# Shaping a minibinder for a YgiT-type zinc finger protein

A tryptophan is the lone aromatic residue in a mostly helical site on the YgiT-type zinc finger domain-containing protein from Paenibacillus. Around it lie aliphatic side chains and many charged ones, mostly acidic. Here, variants of a 93-residue minibinder are compared at this site. Every structure and effect on binding is a computed estimate, and none has been measured.

Target sequence: MYNEGQLHQTCRCGGEMIIHMHTLIYKGKVKITNVPVFMCQSCFQYKPHPAVKNDLSRLIQELGGNPKRSRFSFTEHNEWASVVNDTFNDNGGRVEVLEQAVQQALSERIDLLLDLFRIASEAADKKWMEELEDRLLRLVPHTVSRIV

Starting binder: SIAAFIAALIRALRLYIGAVRSGSSRRIQRYYSRLVRAAIRRGSQDEERLQLVLEALAEAAREHPELIEELIAQAPEDFQEAYREFLRRRRSQ

A model of the two together, with the target as the first chain:
């Protein structure tokens, strides 16, 4: 039983990479806060977490080659990042219990999004339903109970 | 329909208020708080729904002013200003 939401991995240098909420600066103009990255504790290399890599790449493409100066949170663009960031803040930054806490938070966020989807459905709000489905799709791959 | 959306918001408000008044766990209270805030955020993106959201909150505040004030304090500042302006207009009518 395995998911893409693991919060640590081995670096190519042999050190341990641990999840970190990073501020990415794009083109010296755009500050994107709360980006989940793996950061090596030995060599300090970092890379986007697999769970956010595609959404981050898409966001960078939308910003283009000459973006306007701005600042925003990446949690607005990826629901998994939102869950991890909230969990991190709720646990005072303690990483040793974070993996279990993230699984519980994922379950709760999925329940919340399904309740909101029910509301949107009852209201016949198709635009909101589409948004909620998109947000759910970012979470389902990271649960231990997923069935293909 | 707009009527179904507002009915769902009112139901969510009742669930939140009930959870707080019955002393439910903090986890349960937070869950319903998030549910209400998400509905408020969605309603605020549509002018017609915004008016009805403000009416629902103001009505709930008559009986539970401190709980509603806490919910609104967690909303974006422009929504908080819209609520204060709504209350001001309501009193002048």
């Amino acid at each position: 039983m395995y998911n893409e939401g693991q919060l640590h991995q081995t670096c190519r240098c042999g050190g341990e990479m641990i999840i970190h909420m990073h501020t990415l600066i794009y083109k010296g103009k755009v500050k994107i806060t709360n980006v989940p990255v793996f950061m090596c504790q030995s060599c300090f290399q970092y890379k986007p977490h697999p769970a956010v890599k595609n959404d981050l790449s898409r966001l960078i493409q939308e910003l283009g080659g000459n973006p306007k100066r701005s600042r925003f949170s990446f949690t607005e663009h990826n629901e998994w990042a939102s869950v991890v960031n909230d969990t991190f803040n709720d646990n005072g930054g303690r990483v040793e219990v974070l993996e279990q806490a993230v699984q519980q938070a994922l379950s709760e966020r999925i329940d919340l999004l399904l309740d909101l989807f029910r509301i949107a459905s009852e209201a016949a709000d198709k635009k909101w339903m589409e948004e909620l489905e998109d947000r759910l799709l970012r979470l389902v791959p990271h649960t231990v109970s997923r069935i293909v | 329909s707009i009527a179904a959306f507002i009915a769902a918001l009112i139901r969510a408000l009742r669930l939140y208020i009930g959870a707080v008044r019955s002393g439910s766990s903090r986890r349960i209270q937070r869950y319903y708080s998030r549910l209400v805030r998400a509905a408020i955020r969605r309603g605020s993106q549509d002018e017609e729904r915004l008016q009805l959201v403000l009416e629902a909150l103001a009505e709930a505040a008559r009986e539970h002013p401190e709980l509603i004030e806490e919910l609104i304090a967690q909303a974006p500042e422009d929504f908080q200003e819209a609520y204060r302006e709504f209350l001001r207009r309501r009193r002048s009518q």

Each design is made from the best one so far, called the template.

## Design 1: R34L and A38D

Problem: On the binder's second helix, Arg34 touches target Leu112 and pairs with Asp86, but lies near the positive Arg109. Binder Ala38 rests on target Leu116. Will the target be bound less tightly after R34L and A38D?

Solution: No, more tightly, in the prediction. Leu34 keeps the Leu112 contact. Asp38 stays against Leu116, hydrogen-bonds to target Trp128 and forms a salt bridge with Arg135, though it sits near Glu131. Binder Arg41 now pairs with that glutamate. Relieved repulsion and new polar contacts may both help, but neither substitution is tested alone. Both enter the template.

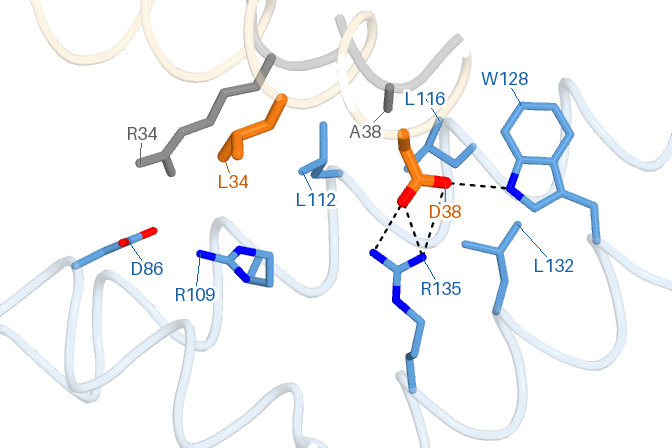
R34L and A38D near target Arg109, Leu112, Leu116, Trp128 and Arg135, with old side chains gray, new ones orange and target residues blue. Only one of the repeated predictions is pictured each time, with dashes for its possible hydrogen bonds; the text goes by what most predictions agree on, which may be fewer bonds.

## Design 2: Y31M

Problem: Tyr31, on the binder's second helix, lies against target Leu112 and hydrogen-bonds to Asp115. In the model, does Y31M tighten or loosen the complex?

Solution: It loosens the modelled complex greatly, so Tyr31 stays. No reliable binding arrangement emerges, perhaps because methionine lacks both the ring and the hydroxyl.

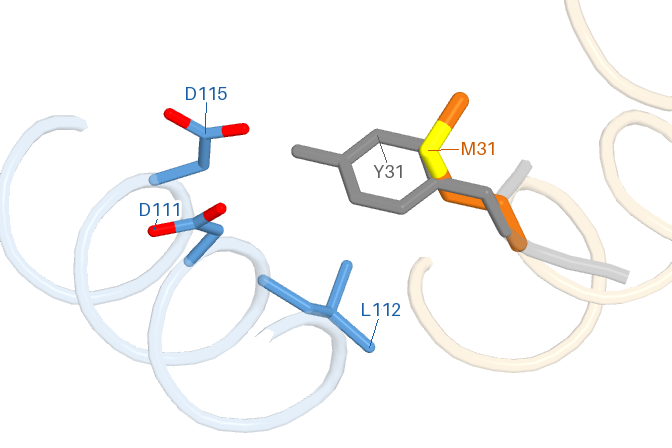
Y31M beside target Asp111, Leu112 and Asp115.

## Design 3: Y31L

Problem: Leucine now replaces the same tyrosine facing target Leu112 and Asp115. True or false: the Y31L variant would outperform the template.

Solution: False, it is predicted to bind far worse and is dropped. Its placement is also uncertain, suggesting that hydrophobicity alone is insufficient here.

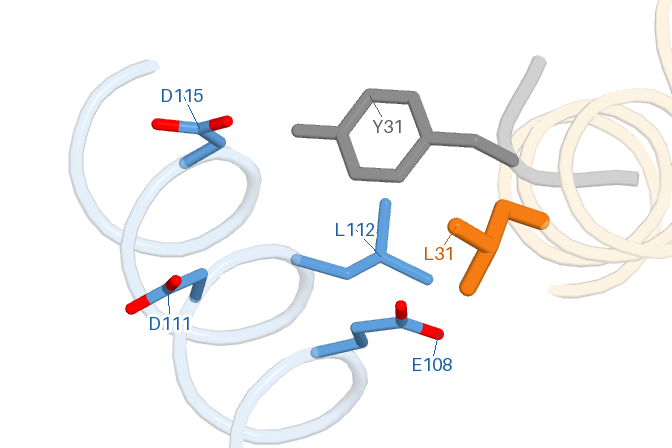
Y31L beside target Glu108, Asp111, Leu112 and Asp115.

## Design 4: S1W

Problem: The binder's N-terminal Ser1 hydrogen-bonds to target Ala123, backbone to backbone. Is there any binding benefit from S1W?

Solution: None. It is a predicted liability, and serine stays. The backbone bond survives and binder Tyr31 gains packing against target Asp115, so the contacts do not explain the decline.

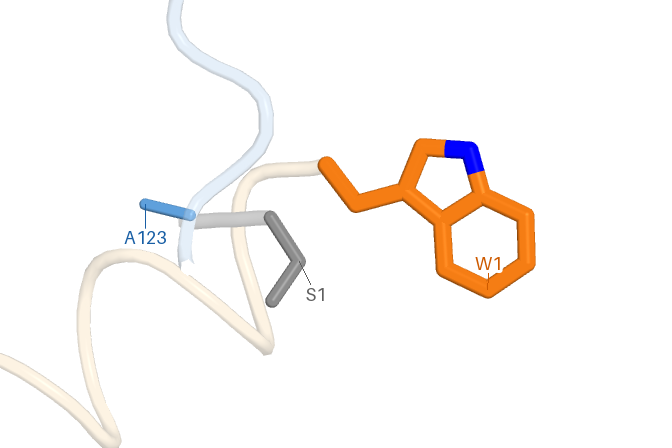
S1W next to target Ala123.

## Design 5: Q45M

Problem: Gln45, on the binder's second helix, only grazes target Lys127 and Glu131. Will the target be held less tightly after Q45M?

Solution: Yes, predicted binding weakens, and the template stands. Met45 brushes only Lys127. A polar amide may suit these charged surroundings better.

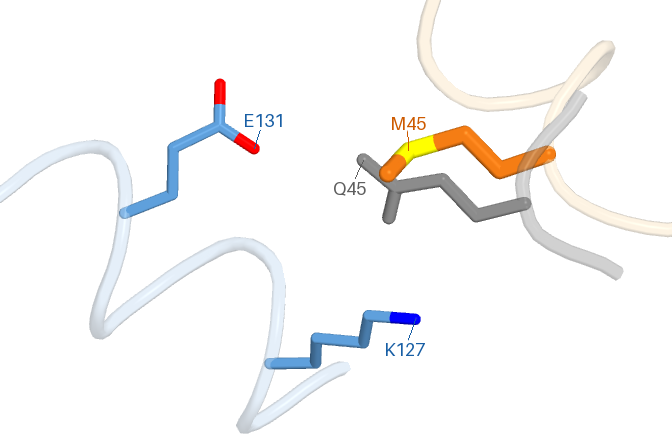
Q45M near target Lys127 and Glu131.

## Design 6: R42H

Problem: Arg42, on the same binder helix, forms a salt bridge with target Asp125 and leans on Trp128, close to the positive Lys127. Does R42H tighten or loosen the modelled complex?

Solution: Neither; it is about the same, and Arg42 stays. His42 hydrogen-bonds to Asp125 and touches both it and Trp128, apparently doing much the same job as arginine.

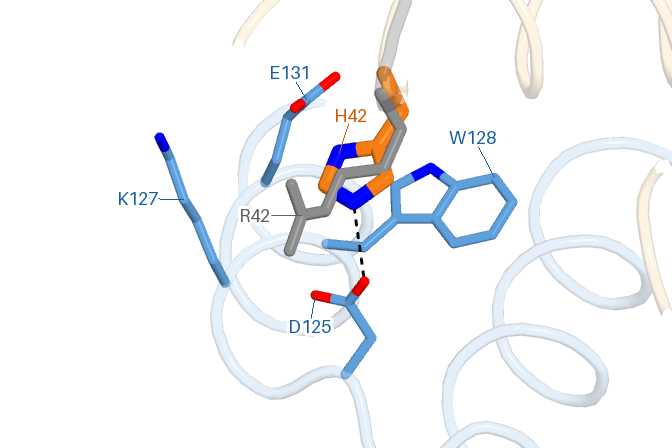
R42H among target Asp125, Lys127, Trp128 and Glu131.

## Design 7: P76S

Problem: Pro76 sits in a binder loop with no lasting target contact. True or false: the P76S variant would bind better than the template.

Solution: True, according to the prediction, and Ser76 is carried forward. Serine makes no persistent contact either, so the interface offers no explanation. An effect on the loop's shape or flexibility is possible.

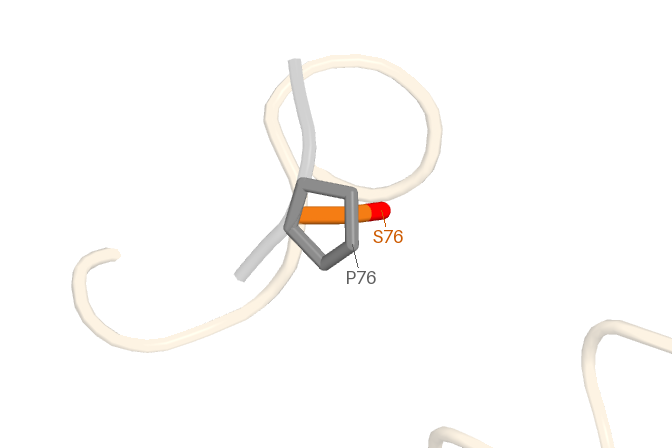
P76S, with no target residue near enough to draw.

## Design 8: F5M and Y31K

Problem: Phe5, on the binder's first helix, rests against target Trp128, while binder Tyr31 meets target Leu112 and Asp115. Does binding gain anything from F5M with Y31K?

Solution: Nothing. The pair is a large predicted liability and is discarded. Lys31 touches Leu112 and pairs with Asp115, but Met5 finds no stable partner. The binder shifts, losing its contacts with target Ala123 and the hydrogen bond from its Asp38 to Trp128. Lost aromatic packing may be responsible, though the blame cannot be divided between the substitutions.

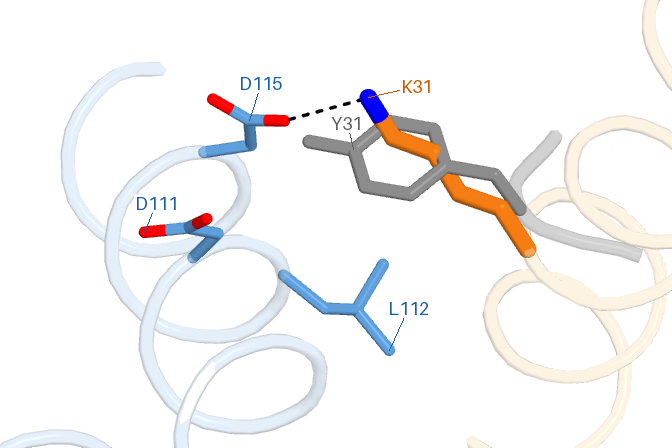
Y31K beside target Asp111, Leu112 and Asp115.

## Design 9: D38Y

Problem: Binder Asp38 touches target Leu116, hydrogen-bonds to Trp128 and pairs with Arg135. Will the target be bound less tightly after D38Y?

Solution: Yes, far less tightly in the model, so Asp38 remains. Tyr38 hydrogen-bonds to target Glu79 and Arg109 and presses against Leu112, Leu113, Leu116 and Arg135. These contacts apparently cannot offset the lost salt bridge or the cost of fitting a bulky ring.

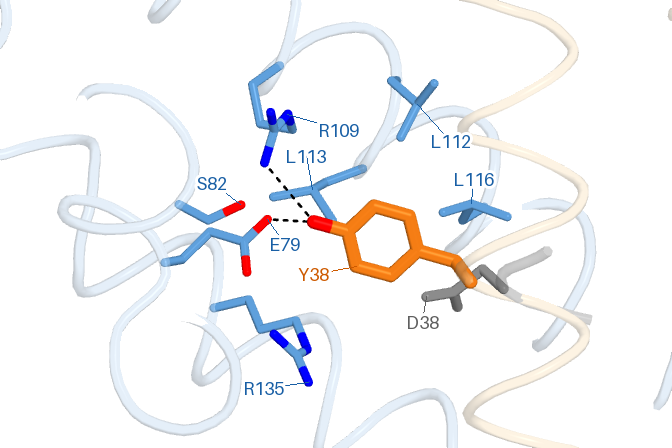
D38Y among target Glu79, Arg109, Leu112, Leu113, Leu116 and Arg135.

## Design 10: L35A

Problem: Leu35, on the binder's second helix, nestles against target Leu112 and Leu116. Does L35A tighten or loosen the computed complex?

Solution: It loosens the computed complex severely, and Leu35 is kept. The binder cannot be placed with confidence. Alanine is probably too short to cover this hydrophobic patch.

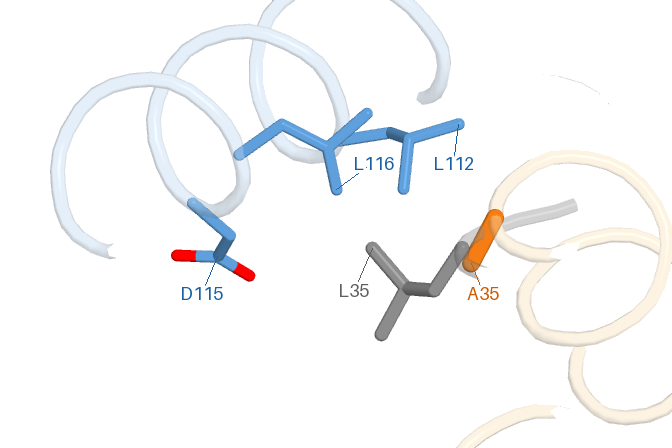
L35A facing target Leu112, Asp115 and Leu116.

## Design 11: R42L

Problem: Binder Arg42 still pairs with target Asp125 and lies against Trp128. True or false: the R42L variant would outperform the template.

Solution: False, its predicted binding is far poorer, and Arg42 stays. The model yields no dependable geometry. Arginine and histidine can both hydrogen-bond to Asp125 while leucine cannot, so that polar link likely matters.

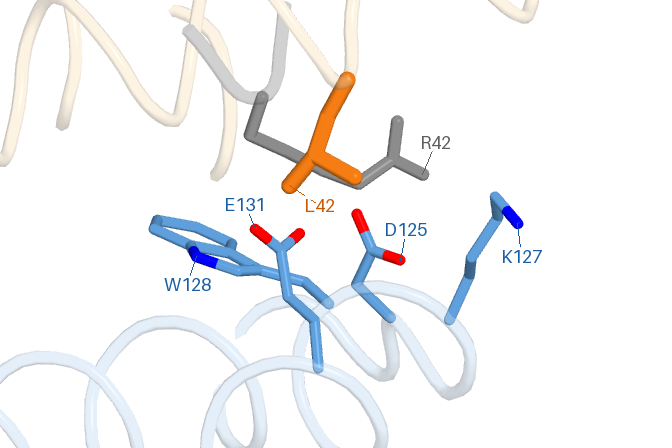
R42L among target Asp125, Lys127, Trp128 and Glu131.

## Design 12: R41N

Problem: Arg41, on the binder's second helix, forms a salt bridge with target Glu131 but lies near the like-charged Arg135. Is there any benefit from R41N?

Solution: None. It is a major predicted liability and is not kept. Asn41 has no consistent target contact, suggesting that the salt bridge is worth more than the nearby repulsion costs.

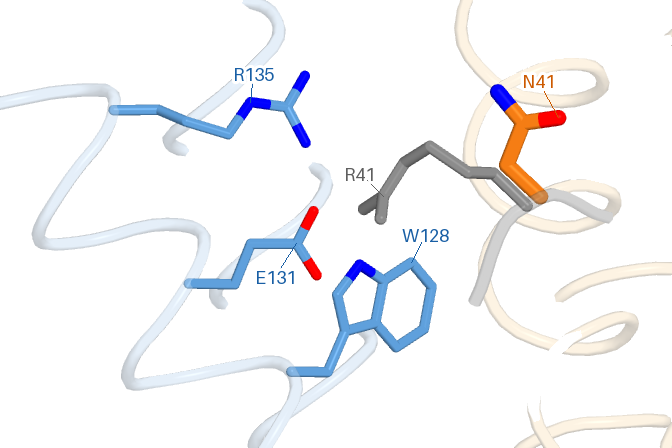
R41N near target Trp128, Glu131 and Arg135.

## Design 13: Q45F

Problem: Binder Gln45 makes only glancing contact with target Lys127 and Glu131. Will binding be weaker after Q45F?

Solution: Yes, it is predicted to be much weaker, and glutamine remains. No trustworthy arrangement is available to inspect. Together with Q45M, this hints that hydrophobic side chains suit this charged edge poorly.

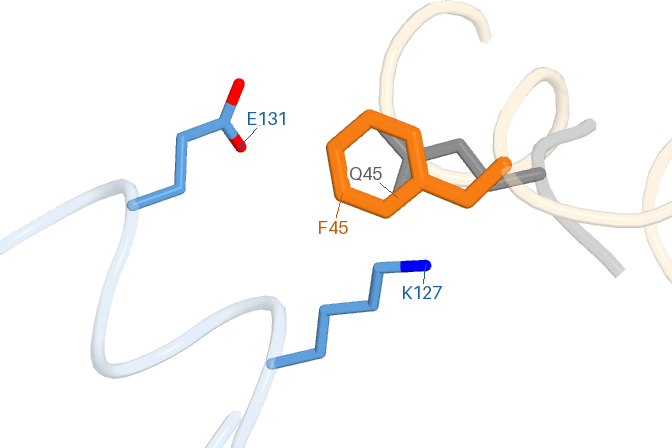
Q45F near target Lys127 and Glu131.

## Design 14: S1W

Problem: In the template that now carries Ser76, binder Ser1 retains its backbone bond to target Ala123. Does S1W tighten or loosen this complex?

Solution: It loosens the modelled complex, so serine stays again. This time Trp1 loses the bond and merely skims target Ala123 and Ala124. In neither S1W design does the ring appear to find useful packing.

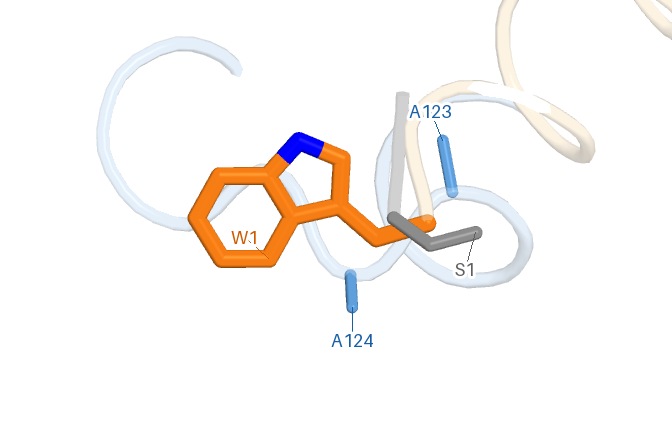
S1W next to target Ala123 and Ala124.

## Design 15: A39I

Problem: Ala39, on the binder's second helix, scarcely reaches target Trp128. True or false: the A39I variant would outperform the template.

Solution: True, it is predicted to bind better and becomes the template. Ile39 and binder Ala8 settle against target Ile119, and binder Tyr31 regains contact with target Asp111. Binder Asp38 loses its hydrogen bond to Trp128, but fuller hydrophobic packing plausibly outweighs that.

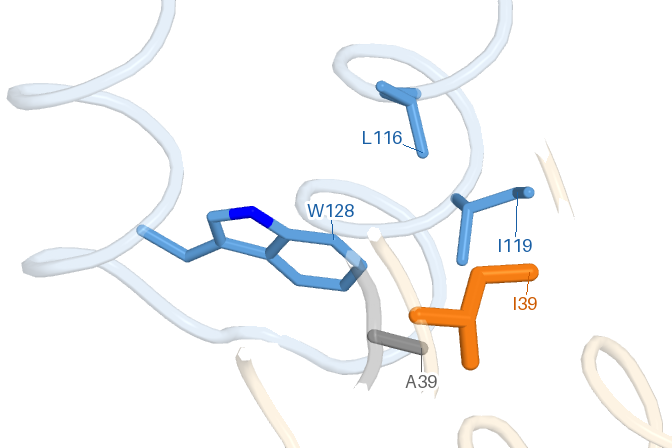
A39I among target Leu116, Ile119 and Trp128.

## R34L, A38D, A39I and P76S together

The best design carries these four substitutions. It is predicted to bind far better than the start, with a confidently modelled interface.

Final binder: SIAAFIAALIRALRLYIGAVRSGSSRRIQRYYSLLVRDIIRRGSQDEERLQLVLEALAEAAREHPELIEELIAQASEDFQEAYREFLRRRRSQ

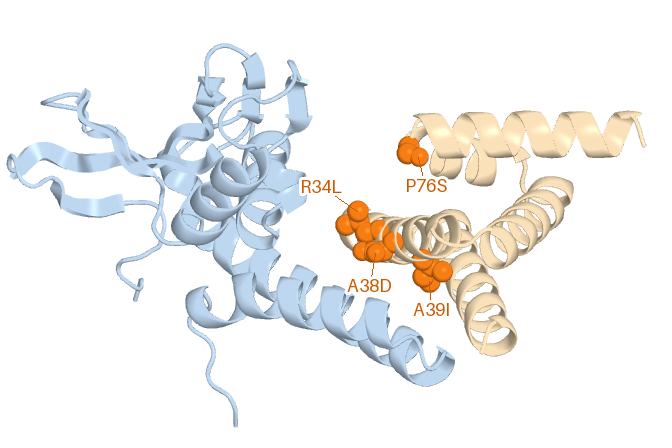
The whole final complex, with the target pale blue, the binder pale orange and the side chains from R34L, A38D, A39I and P76S as orange spheres.

The predictions favor a binder whose second helix covers target Leu112, Leu116 and Ile119 with sizeable aliphatic side chains, notably Leu35 and Ile39. At binder position 31 they favor tyrosine, which combines packing with a hydrogen bond to target Asp115. Binder Leu34 and Phe5 also sit against the target, though neither is tested separately.

Around this core, the predictions favor complementary polar groups on the binder: aspartate at 38 for target Arg135, arginine at 41 for Glu131, and arginine or histidine at 42 for Asp125 and Trp128. Away from the interface, serine is preferred to proline at 76.

The binder changes to avoid, by these predictions, are removing the tyrosine at 31, shortening 35 or 41, placing large rings at 1 or 38, and putting hydrophobic side chains at 42 or 45.